Reading a minibinder's interface with a putative tyrosyl/methionyl-tRNA synthetase

Target, a putative tyrosyl/methionyl-tRNA synthetase from Metakinetoplastina (possibly one domain of it): MEGPFLSRSIQYVERWLAEIVATKGTRAAATGSSEKAVAQKRGKATATAAAETGATSMSKCRFVVGRVNSVRPHPESQKLYIEEIDLGEEGGKCRTILSGLQEYVKQEDFLNRLVLVIANLEPRKIGGIPSEGMVLCASCNDEGSRSVVLLDVPEGTPVGERILFEGHEGPYEPVLKKKLAKHFEEVAAELRTNDKGEVVWRDMPFRTSCGIITASIPNGSVS
Starting minibinder, 87 residues: GEEELKLLDKLESIVDEEIDNIPSRFYPVVFMPEDDEELFEALLNVLFYFDVLFPDGGGNIPEEIRKRAKRKFKEAVEKLKKKIRSR

This is the structural model for those sequences.
Amino acid sequence: MEGPFLSRSIQYVERWLAEIVATKGTRAAATGSSEKAVAQKRGKATATAAAETGATSMSKCRFVVGRVNSVRPHPESQKLYIEEIDLGEEGGKCRTILSGLQEYVKQEDFLNRLVLVIANLEPRKIGGIPSEGMVLCASCNDEGSRSVVLLDVPEGTPVGERILFEGHEGPYEPVLKKKLAKHFEEVAAELRTNDKGEVVWRDMPFRTSCGIITASIPNGSVS
Amino acid sequence: GEEELKLLDKLESIVDEEIDNIPSRFYPVVFMPEDDEELFEALLNVLFYFDVLFPDGGGNIPEEIRKRAKRKFKEAVEKLKKKIRSR
Repeated sequence: MEGPFLSRSIQYVERWLAEIVATKGTRAAATGSSEKAVAQKRGKATATAAAETGATSMSKCRFVVGRVNSVRPHPESQKLYIEEIDLGEEGGKCRTILSGLQEYVKQEDFLNRLVLVIANLEPRKIGGIPSEGMVLCASCNDEGSRSVVLLDVPEGTPVGERILFEGHEGPYEPVLKKKLAKHFEEVAAELRTNDKGEVVWRDMPFRTSCGIITASIPNGSVS
Repeated sequence: GEEELKLLDKLESIVDEEIDNIPSRFYPVVFMPEDDEELFEALLNVLFYFDVLFPDGGGNIPEEIRKRAKRKFKEAVEKLKKKIRSR
């Protein structure tokens, strides 16, 4: 019997299909009412630190600041960009990363920009192109319309700077594969922007040496 | 499971019928990693190629892209079905 983790992905696809069907059937009576965000009620941050080693799900994630060196539309997708991102890695090597941002972010506003990247996910081929990380964005649904924005990394922040949280400063995993992938899943479920637009995890801001990472969407999801 | 297989069959049916009037509004959400990375990658590719085949606004896509994307979509669906059945 399949486990419940696949069910979450299939529930998303079912919801997506239901939206397609409803659009086809409701041409004349679009109301703009989306389903209520099934806001998984995110518990308030519980301050139980893993005091013994500093090794926590957050510490196992490698969040780093990068700079977008090139951006191009995916040749087959109307939604994906293909970007080359400098994470300050040895030999000047850039990462190829795919992001679903064509509908939300102009190419010129993405190019040369500082971004926040989760850099130790297992690489995945998406549409035949390997993606070597994920650019984090803030998003919200407002009256049935989705908004997505890149995060605002303070200017001057060094490329390659790792984001660290007090009490969660243990070494990151080389790659979050297999059972280790749950660490990013657990962290990501608690990423959001607060009412000031600061990017937070458990109400703790993502802080760089040059200031707090923010977004133009307050009270949104970060993923 | 049987529910996931039925969903995949439904997606295949939509692609095979090439229904002209389905307005396609994709708001791709970055899926959280699953325990089974191969299964997750297969699902991402099913969604990716479905999105290629059904662009927002229902516009036409170049025939060569359509043929390739349809083939790749079916390959991704079969990979996903195989992984589901083997669990």

Enzymes of this family load amino acids onto transfer RNAs. The site considered here begins with the target's loop from Pro4 to Arg8 and runs along the helix that follows, where nonpolar Val13, Trp16, Leu17 and Ile20 sit among charged Glu14, Glu19, Lys24 and Arg27. Beside it lie the loop from His74 to Lys79 and strand residues Leu80, Leu98, Arg124, Lys125 and Ile126. The surface is therefore part greasy, part charged, with many positive side chains. Every structure and every outcome below comes from a prediction model; nothing was measured in an assay. The starting design has no reliable predicted placement on the target, so its contacts cannot be read. Each mutant is compared with the working design, meaning the best one so far.

Q: The first mutant carries G1R, in the loop at the binder's start, and F48L, in helix 3. Does a positive charge at one end and a smaller nonpolar side chain in the helix change anything?

A: Predicted binding is essentially unchanged, and the working design stays as it is. Neither version has a dependable pose, so no contact can explain the result. It says little about either position.

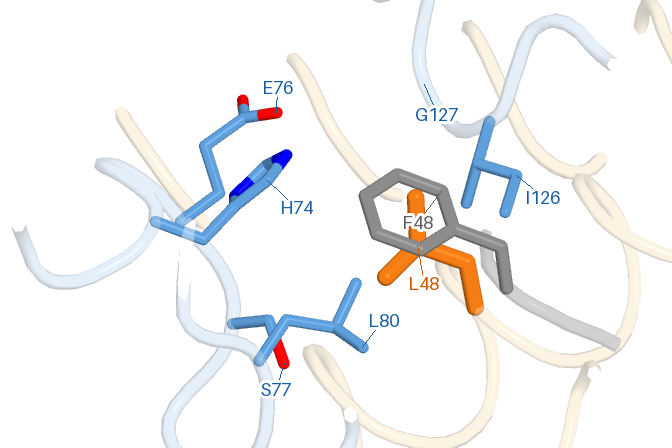
Close-up of F48L, with the old side chain gray, the new one orange and the target's His74, Glu76, Ser77, Leu80, Ile126 and Gly127 blue. These views use one predicted model apiece and draw its polar contacts as dashes; the description keeps to bonds found in a majority of the models.

Q: The next mutant has a single swap, M32Q, in the loop after helix 2. What happens when a nonpolar side chain there becomes polar?

A: The mutant neither outperforms nor underperforms in silico by any clear margin, so Met32 stays. The new Gln32 only grazes the target's Leu121, Glu122, Arg124, Leu176 and Ala181. With so light a touch, little change is perhaps unsurprising, though the old contacts are unknown.

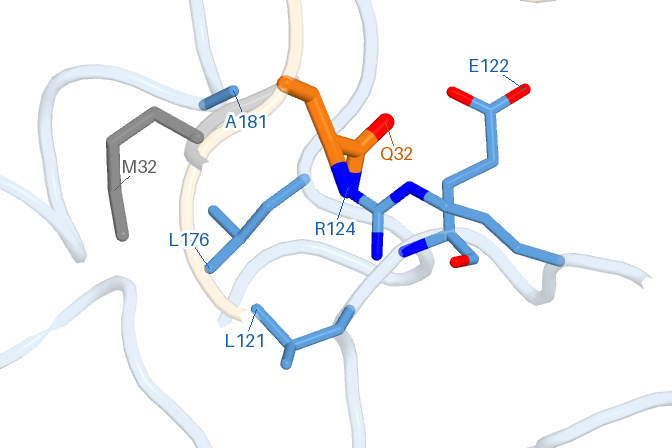
Close-up of M32Q, the old binder laid onto the new pose, with the target's Leu121, Glu122, Arg124, Leu176 and Ala181.

Q: Now L47F, in helix 3, is paired with I61V, in the loop before helix 4. One nonpolar side chain grows and another shrinks. Is the pair favorable?

A: Predicted affinity is about the same, and neither swap is kept. Again there is no trustworthy pose before or after, so the contacts offer no explanation.

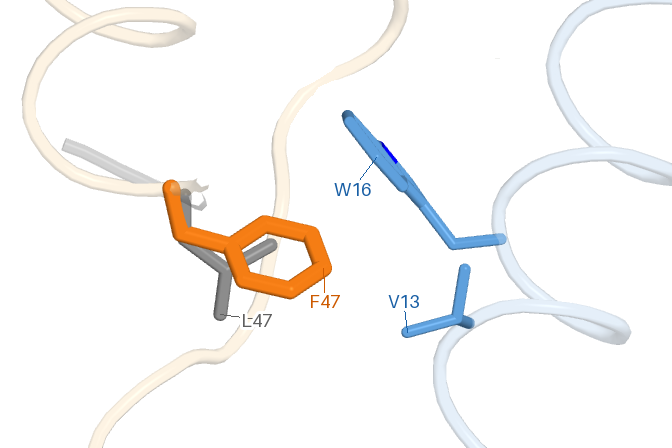
Close-up of L47F, with the target's Val13 and Trp16.

Q: L7K places a positive charge on helix 1, in place of a nonpolar side chain. Does the target reward it?

A: The swap is computed to be roughly neutral, and Leu7 remains. Lys7 does find a partner of opposite charge, lying against the target's Glu14 and forming a salt bridge with it. One such pair may simply not be enough to lift a design whose overall placement is uncertain.

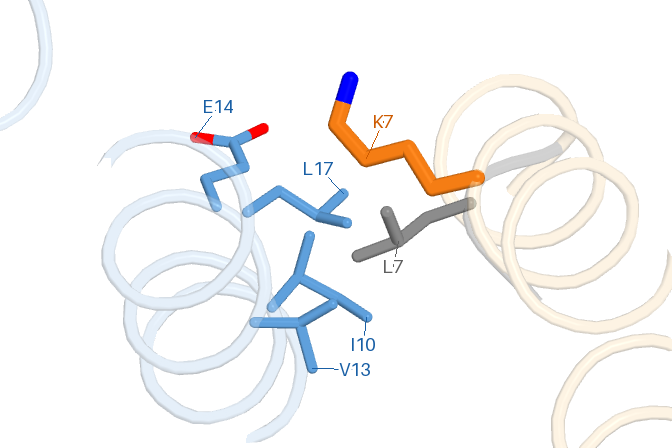
Close-up of L7K, with the target's Ile10, Val13, Glu14 and Leu17.

Q: Four swaps arrive together: V30S in helix 2, M32Q in the loop after it, D56E in the loop after helix 3, and I65R in helix 4. What do they do as a set?

A: V30S/M32Q/D56E/I65R outperforms the working design in silico and replaces it. Ser30 rests against the target's Met134 and Ser223, and Gln32 hydrogen-bonds to Arg124. Glu56 forms a salt bridge with Lys79, while its backbone hydrogen-bonds to Gln78, although the target's Glu103, of like charge, is close by. Arg65 makes no lasting contact. Opposite charges at Glu56 and Lys79 probably suit each other, but the old contacts are unknown and the swaps are not separated. M32Q alone made no clear difference, so the gain needs at least one of the others.

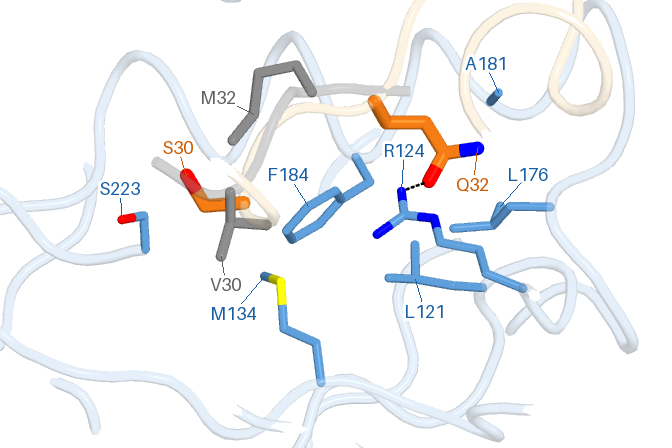
Close-up of M32Q and V30S, with the target's Leu121, Arg124, Met134, Leu176, Ala181, Phe184 and Ser223.

Q: E17Y sits in the loop after helix 1 and trades a negative charge for an aromatic ring. Is that a good exchange here?

A: The mutant is predicted to destabilize the complex, so Glu17 stays. Glu17 forms a salt bridge with the target's Lys24, whereas Tyr17 finds no steady partner. Losing that charge pairing likely contributes. Other contacts move too: Tyr27 leaves Ile126 for Lys79, and Phe31 no longer rests on Arg8.

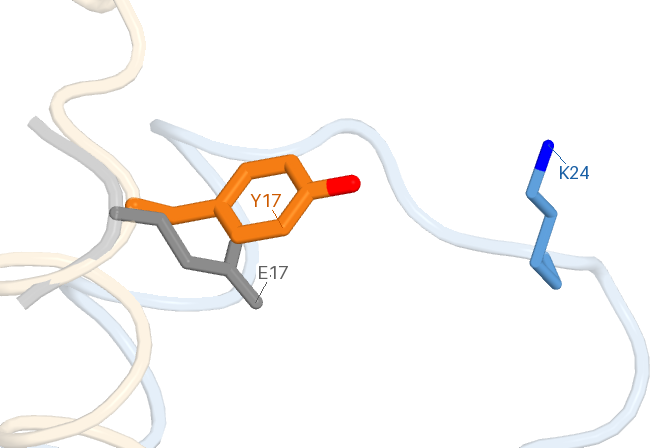
Close-up of E17Y, with the target's Lys24.

Q: P28Y and F31Q both fall in helix 2. One position gains an aromatic ring and the other gives one up. How does the pair fare?

A: Predicted affinity is much higher, and P28Y/F31Q joins the working design. Pro28 touches the target's Tyr12; Tyr28 keeps that contact and adds Val38. Position 31 moves from Arg8 to Met134. The whole pose shifts, with Glu3 now against Pro4 and Glu4's side chain hydrogen-bonded to the backbone of Leu6. An aromatic side chain beside Tyr12 is a plausible help, but neither swap can be credited alone.

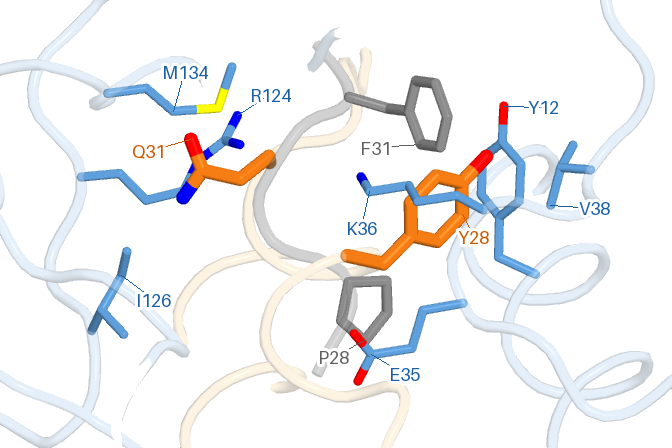
Close-up of P28Y and F31Q, with the target's Tyr12, Glu35, Lys36, Val38, Arg124, Ile126 and Met134.

Q: F26L, in helix 2, comes with F48Q, in helix 3. Two aromatic side chains go, one for a nonpolar residue and one for a polar one. What follows?

A: Predicted binding is sharply reduced, and both phenylalanines stay. In the working design Phe26 lies against the target's Ile126, while Phe48 covers His74, Glu76, Ser77, Leu80 and Gly127. The mutant has no dependable pose. Polar Gln48 may be a poor stand-in for a ring with so many neighbors, but this pair does not show which swap does the harm.

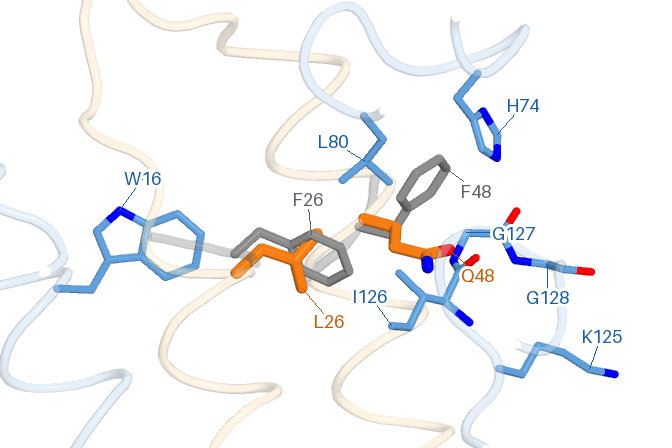
Close-up of F48Q and F26L, the mutant laid onto the earlier design's pose, with the target's Trp16, His74, Leu80, Lys125, Ile126, Gly127 and Gly128.

Q: What does F26L do by itself?

A: On its own the swap is computed to be favorable, and Leu26 is carried forward. It keeps the contact with the target's Ile126 and adds Trp16, perhaps because a smaller nonpolar side chain fits better between them. Ile19 and Ile22 also settle against Thr23, while Tyr28 lets go of Val38. Set beside the previous mutant, this result points to F48Q as the damaging half of that pair.

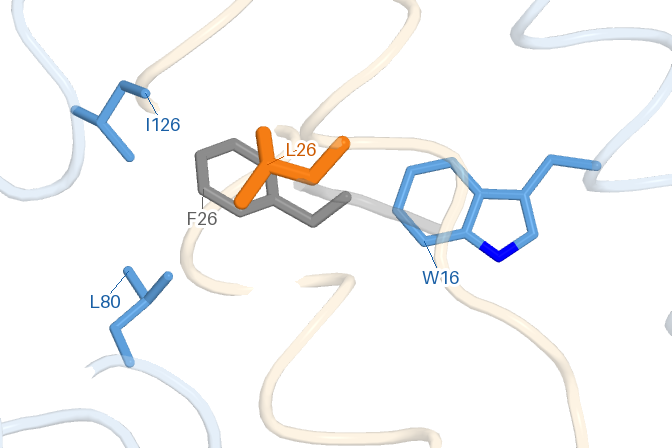
Close-up of F26L, with the target's Trp16, Leu80 and Ile126.

Q: Four swaps come at once: E3M in helix 1, I19L and I22F in the loop after it, and L39F in helix 3. Does more nonpolar bulk pay?

A: The mutant underperforms by a wide margin in silico, and none of the four is kept. Before, Glu3 only brushes the target's Ile10, Ile19 sits on Thr23 and Lys24, Ile22 on Glu19, Ile20 and Thr23, and Leu39 on Phe5 and Leu6. Afterwards no reliable pose remains. The larger rings at 22 and 39 may crowd places that smaller side chains fit, but the swaps are not separated.

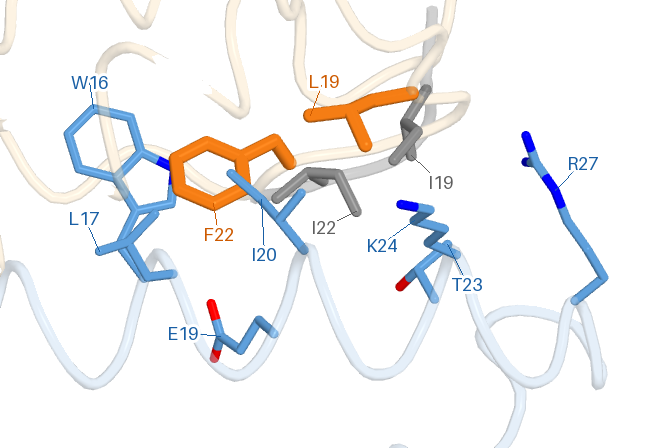
Close-up of I22F and I19L, the mutant laid onto the earlier design's pose, with the target's Trp16, Leu17, Glu19, Ile20, Thr23, Lys24 and Arg27.

Q: P33I changes one residue in the loop between helices 2 and 3, and both side chains are nonpolar. Does the difference matter?

A: It matters a great deal: the swap is predicted to destabilize the complex strongly, so Pro33 stays. Pro33 rests against the target's Arg8, Lys178 and Ala181, and with Ile33 the confident placement is gone. Since polarity barely changes, the side chain's shape is the likelier cause.

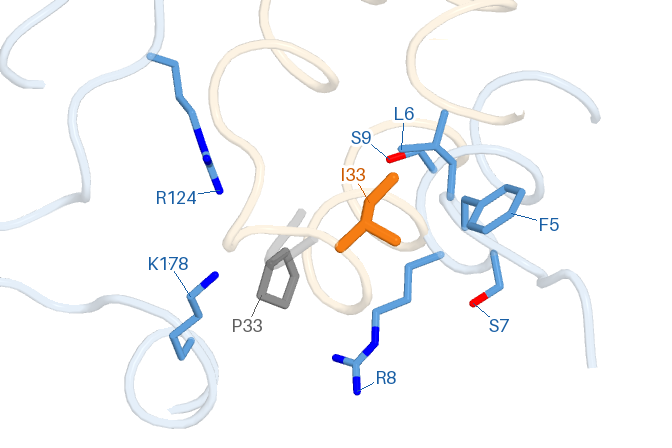
Close-up of P33I, the mutant laid onto the earlier design's pose, with the target's Phe5, Leu6, Ser7, Arg8, Ser9, Arg124 and Lys178.

Q: E18D, in the loop after helix 1, shortens an acid. P55S, in the loop after helix 3, replaces a proline with a small polar residue. Are these mild changes?

A: Not by this prediction: computed affinity is far lower, and the working design is untouched. Yet the direct contacts are slight. Glu18 only grazes the target's Arg27, and Asp18 loses even that; Pro55 lightly meets Gln78, Lys79 and Glu103, and Ser55 only Lys79. Elsewhere, Glu17 leaves Lys24, and Ile19 and Ile22 leave Thr23. These contacts do not fully account for so large a drop.

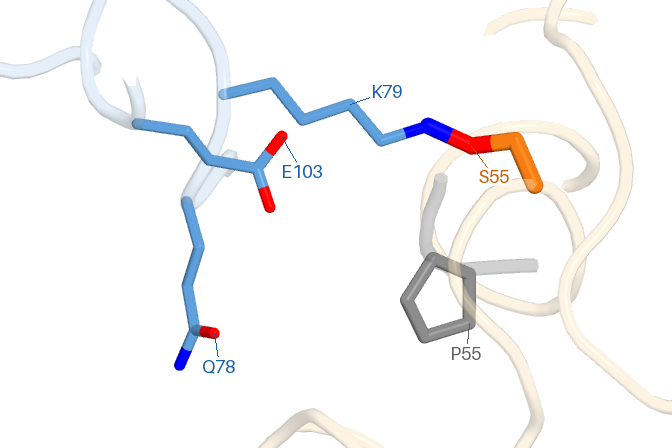
Close-up of P55S, with the target's Gln78, Lys79 and Glu103.

Q: In helix 2, V29F adds an aromatic ring and Q31T shortens a polar side chain. Does the helix tolerate them?

A: The pair is computed to be highly unfavorable and is dropped. Val29 nestles against the target's Ser9, Tyr12 and Val13; Phe29 lands on Leu80 and Ile126 instead. Position 31 has only a faint contact either way, with Leu121 before and Tyr12 after. The pose shifts, and Glu4 loses its contacts with Phe5 and Leu6. The bulkier ring may not fit where valine did, though Q31T is not ruled out.

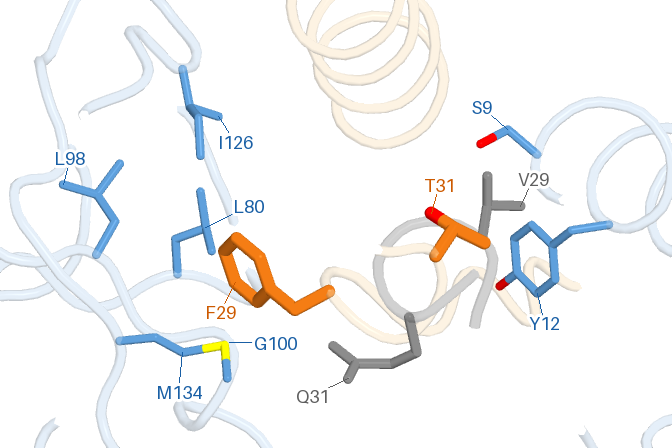
Close-up of V29F and Q31T, the old binder laid onto the new pose, with the target's Ser9, Tyr12, Leu80, Leu98, Gly100, Ile126 and Met134.

Q: I14Q turns a nonpolar position in helix 1 polar, and D51Y removes a negative charge from helix 3. What is the combined effect?

A: Predicted binding is greatly reduced, so Ile14 and Asp51 both remain. Ile14 sits on the target's Leu17 and Ile20, which Gln14 merely skims. Asp51 forms a salt bridge with Lys79; Tyr51 still touches that lysine, and the backbone hydrogen bond to it survives, but the charge pairing is gone. Either loss could matter, and the two are not told apart.

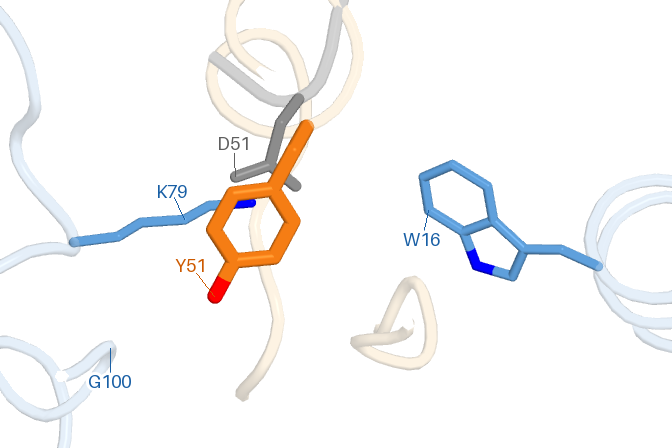
Close-up of D51Y, with the target's Trp16, Lys79 and Gly100.

Q: E17Y returns, now joined by Y27M in helix 2. How does the pair do against the current working design?

A: The mutant is predicted to stabilize the complex, and E17Y/Y27M is carried forward. Tyr17 gives up the salt bridge with the target's Lys24 but still lies against it. Position 27 moves from Met134 to Leu98 and Ile126, and a nonpolar methionine plausibly suits those nonpolar neighbors. E17Y alone was unfavorable in an earlier background, so its share here is unclear, and Y27M has not been seen alone.

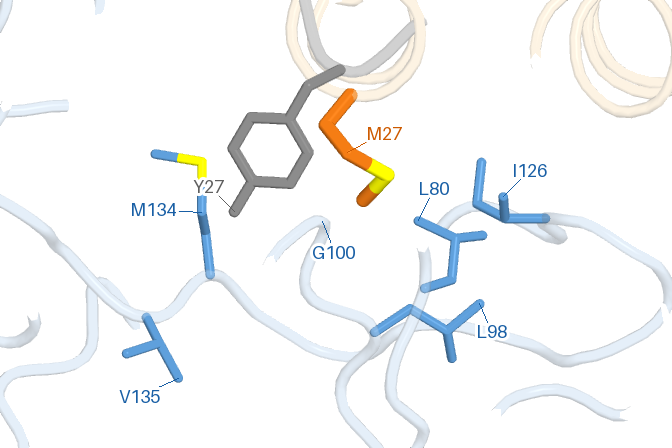
Close-up of Y27M, with the target's Leu80, Leu98, Gly100, Ile126, Met134 and Val135.

Q: L47M in helix 3 keeps a nonpolar side chain, while R65E in helix 4 reverses a charge. Does the working design absorb both?

A: No; the mutant falls far behind in silico, and Leu47 and Arg65 stay. Leu47 touches the target's Val13 and Trp16, but Met47 only Trp16. Arg65's side chain hydrogen-bonds to the backbone of Pro75, and Glu65 has no steady contact. Contacts from Glu3, Glu4 and Leu11 vanish as well. The reversed charge may be the harsher change, but the pair leaves that open.

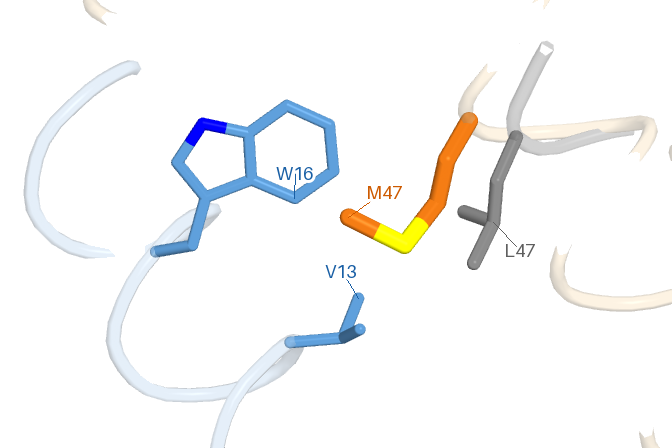
Close-up of L47M, with the target's Val13 and Trp16.

The best design overall is therefore the one carrying V30S/M32Q/D56E/I65R, P28Y/F31Q, F26L and E17Y/Y27M. It is predicted to be far better than the start, with a confident interface.

Final design: GEEELKLLDKLESIVDYEIDNIPSRLMYVSQQPEDDEELFEALLNVLFYFDVLFPEGGGNIPEERRKRAKRKFKEAVEKLKKKIRSR

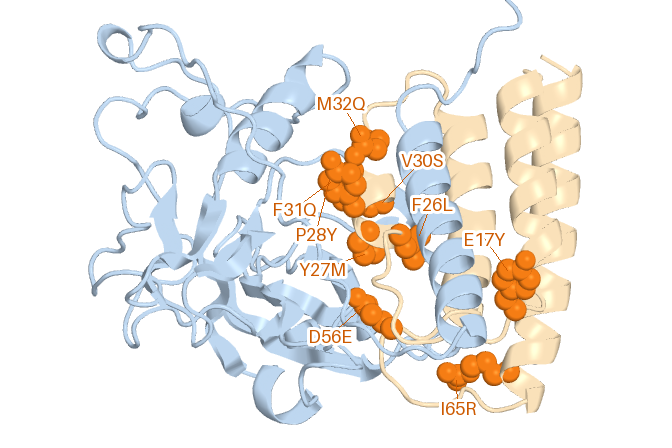
The whole final complex, target pale blue and binder pale orange, with the side chains that differ from the start as orange spheres.

What does this target want from a binder? The predictions favor a nonpolar core with charges placed around it. Along the target's first helix, Leu7, Leu11 and Ile14 of the binder meet Val13, Leu17 and Ile20, while Leu47 and Phe50 reach Trp16. Leu26 is the best-supported choice at its position, having helped alone. Phe48 deserves to stay aromatic: glutamine there appears costly, and the early test of leucine was uninformative. Methionine at 27 suits Leu98 and Ile126, and tyrosine at 28 suits Tyr12, though each arrived with a partner swap.

Around that core, the predictions favor acids facing the target's positive side chains. Asp51 pairs with Lys79, Glu41 with Lys125, and Glu56 with Arg146, despite Glu103 nearby. Arg65 and Arg68 serve the stretch around Pro75 and Glu76. Position 17 is less settled, since tyrosine looked worse alone and better alongside Y27M.

The predictions advise against replacing Pro33 with isoleucine, and suggest caution about polar residues at 14, extra bulk at 22, 29 or 39, and a negative charge at 65. Those last cautions come from combined swaps, so they are leads to test one at a time.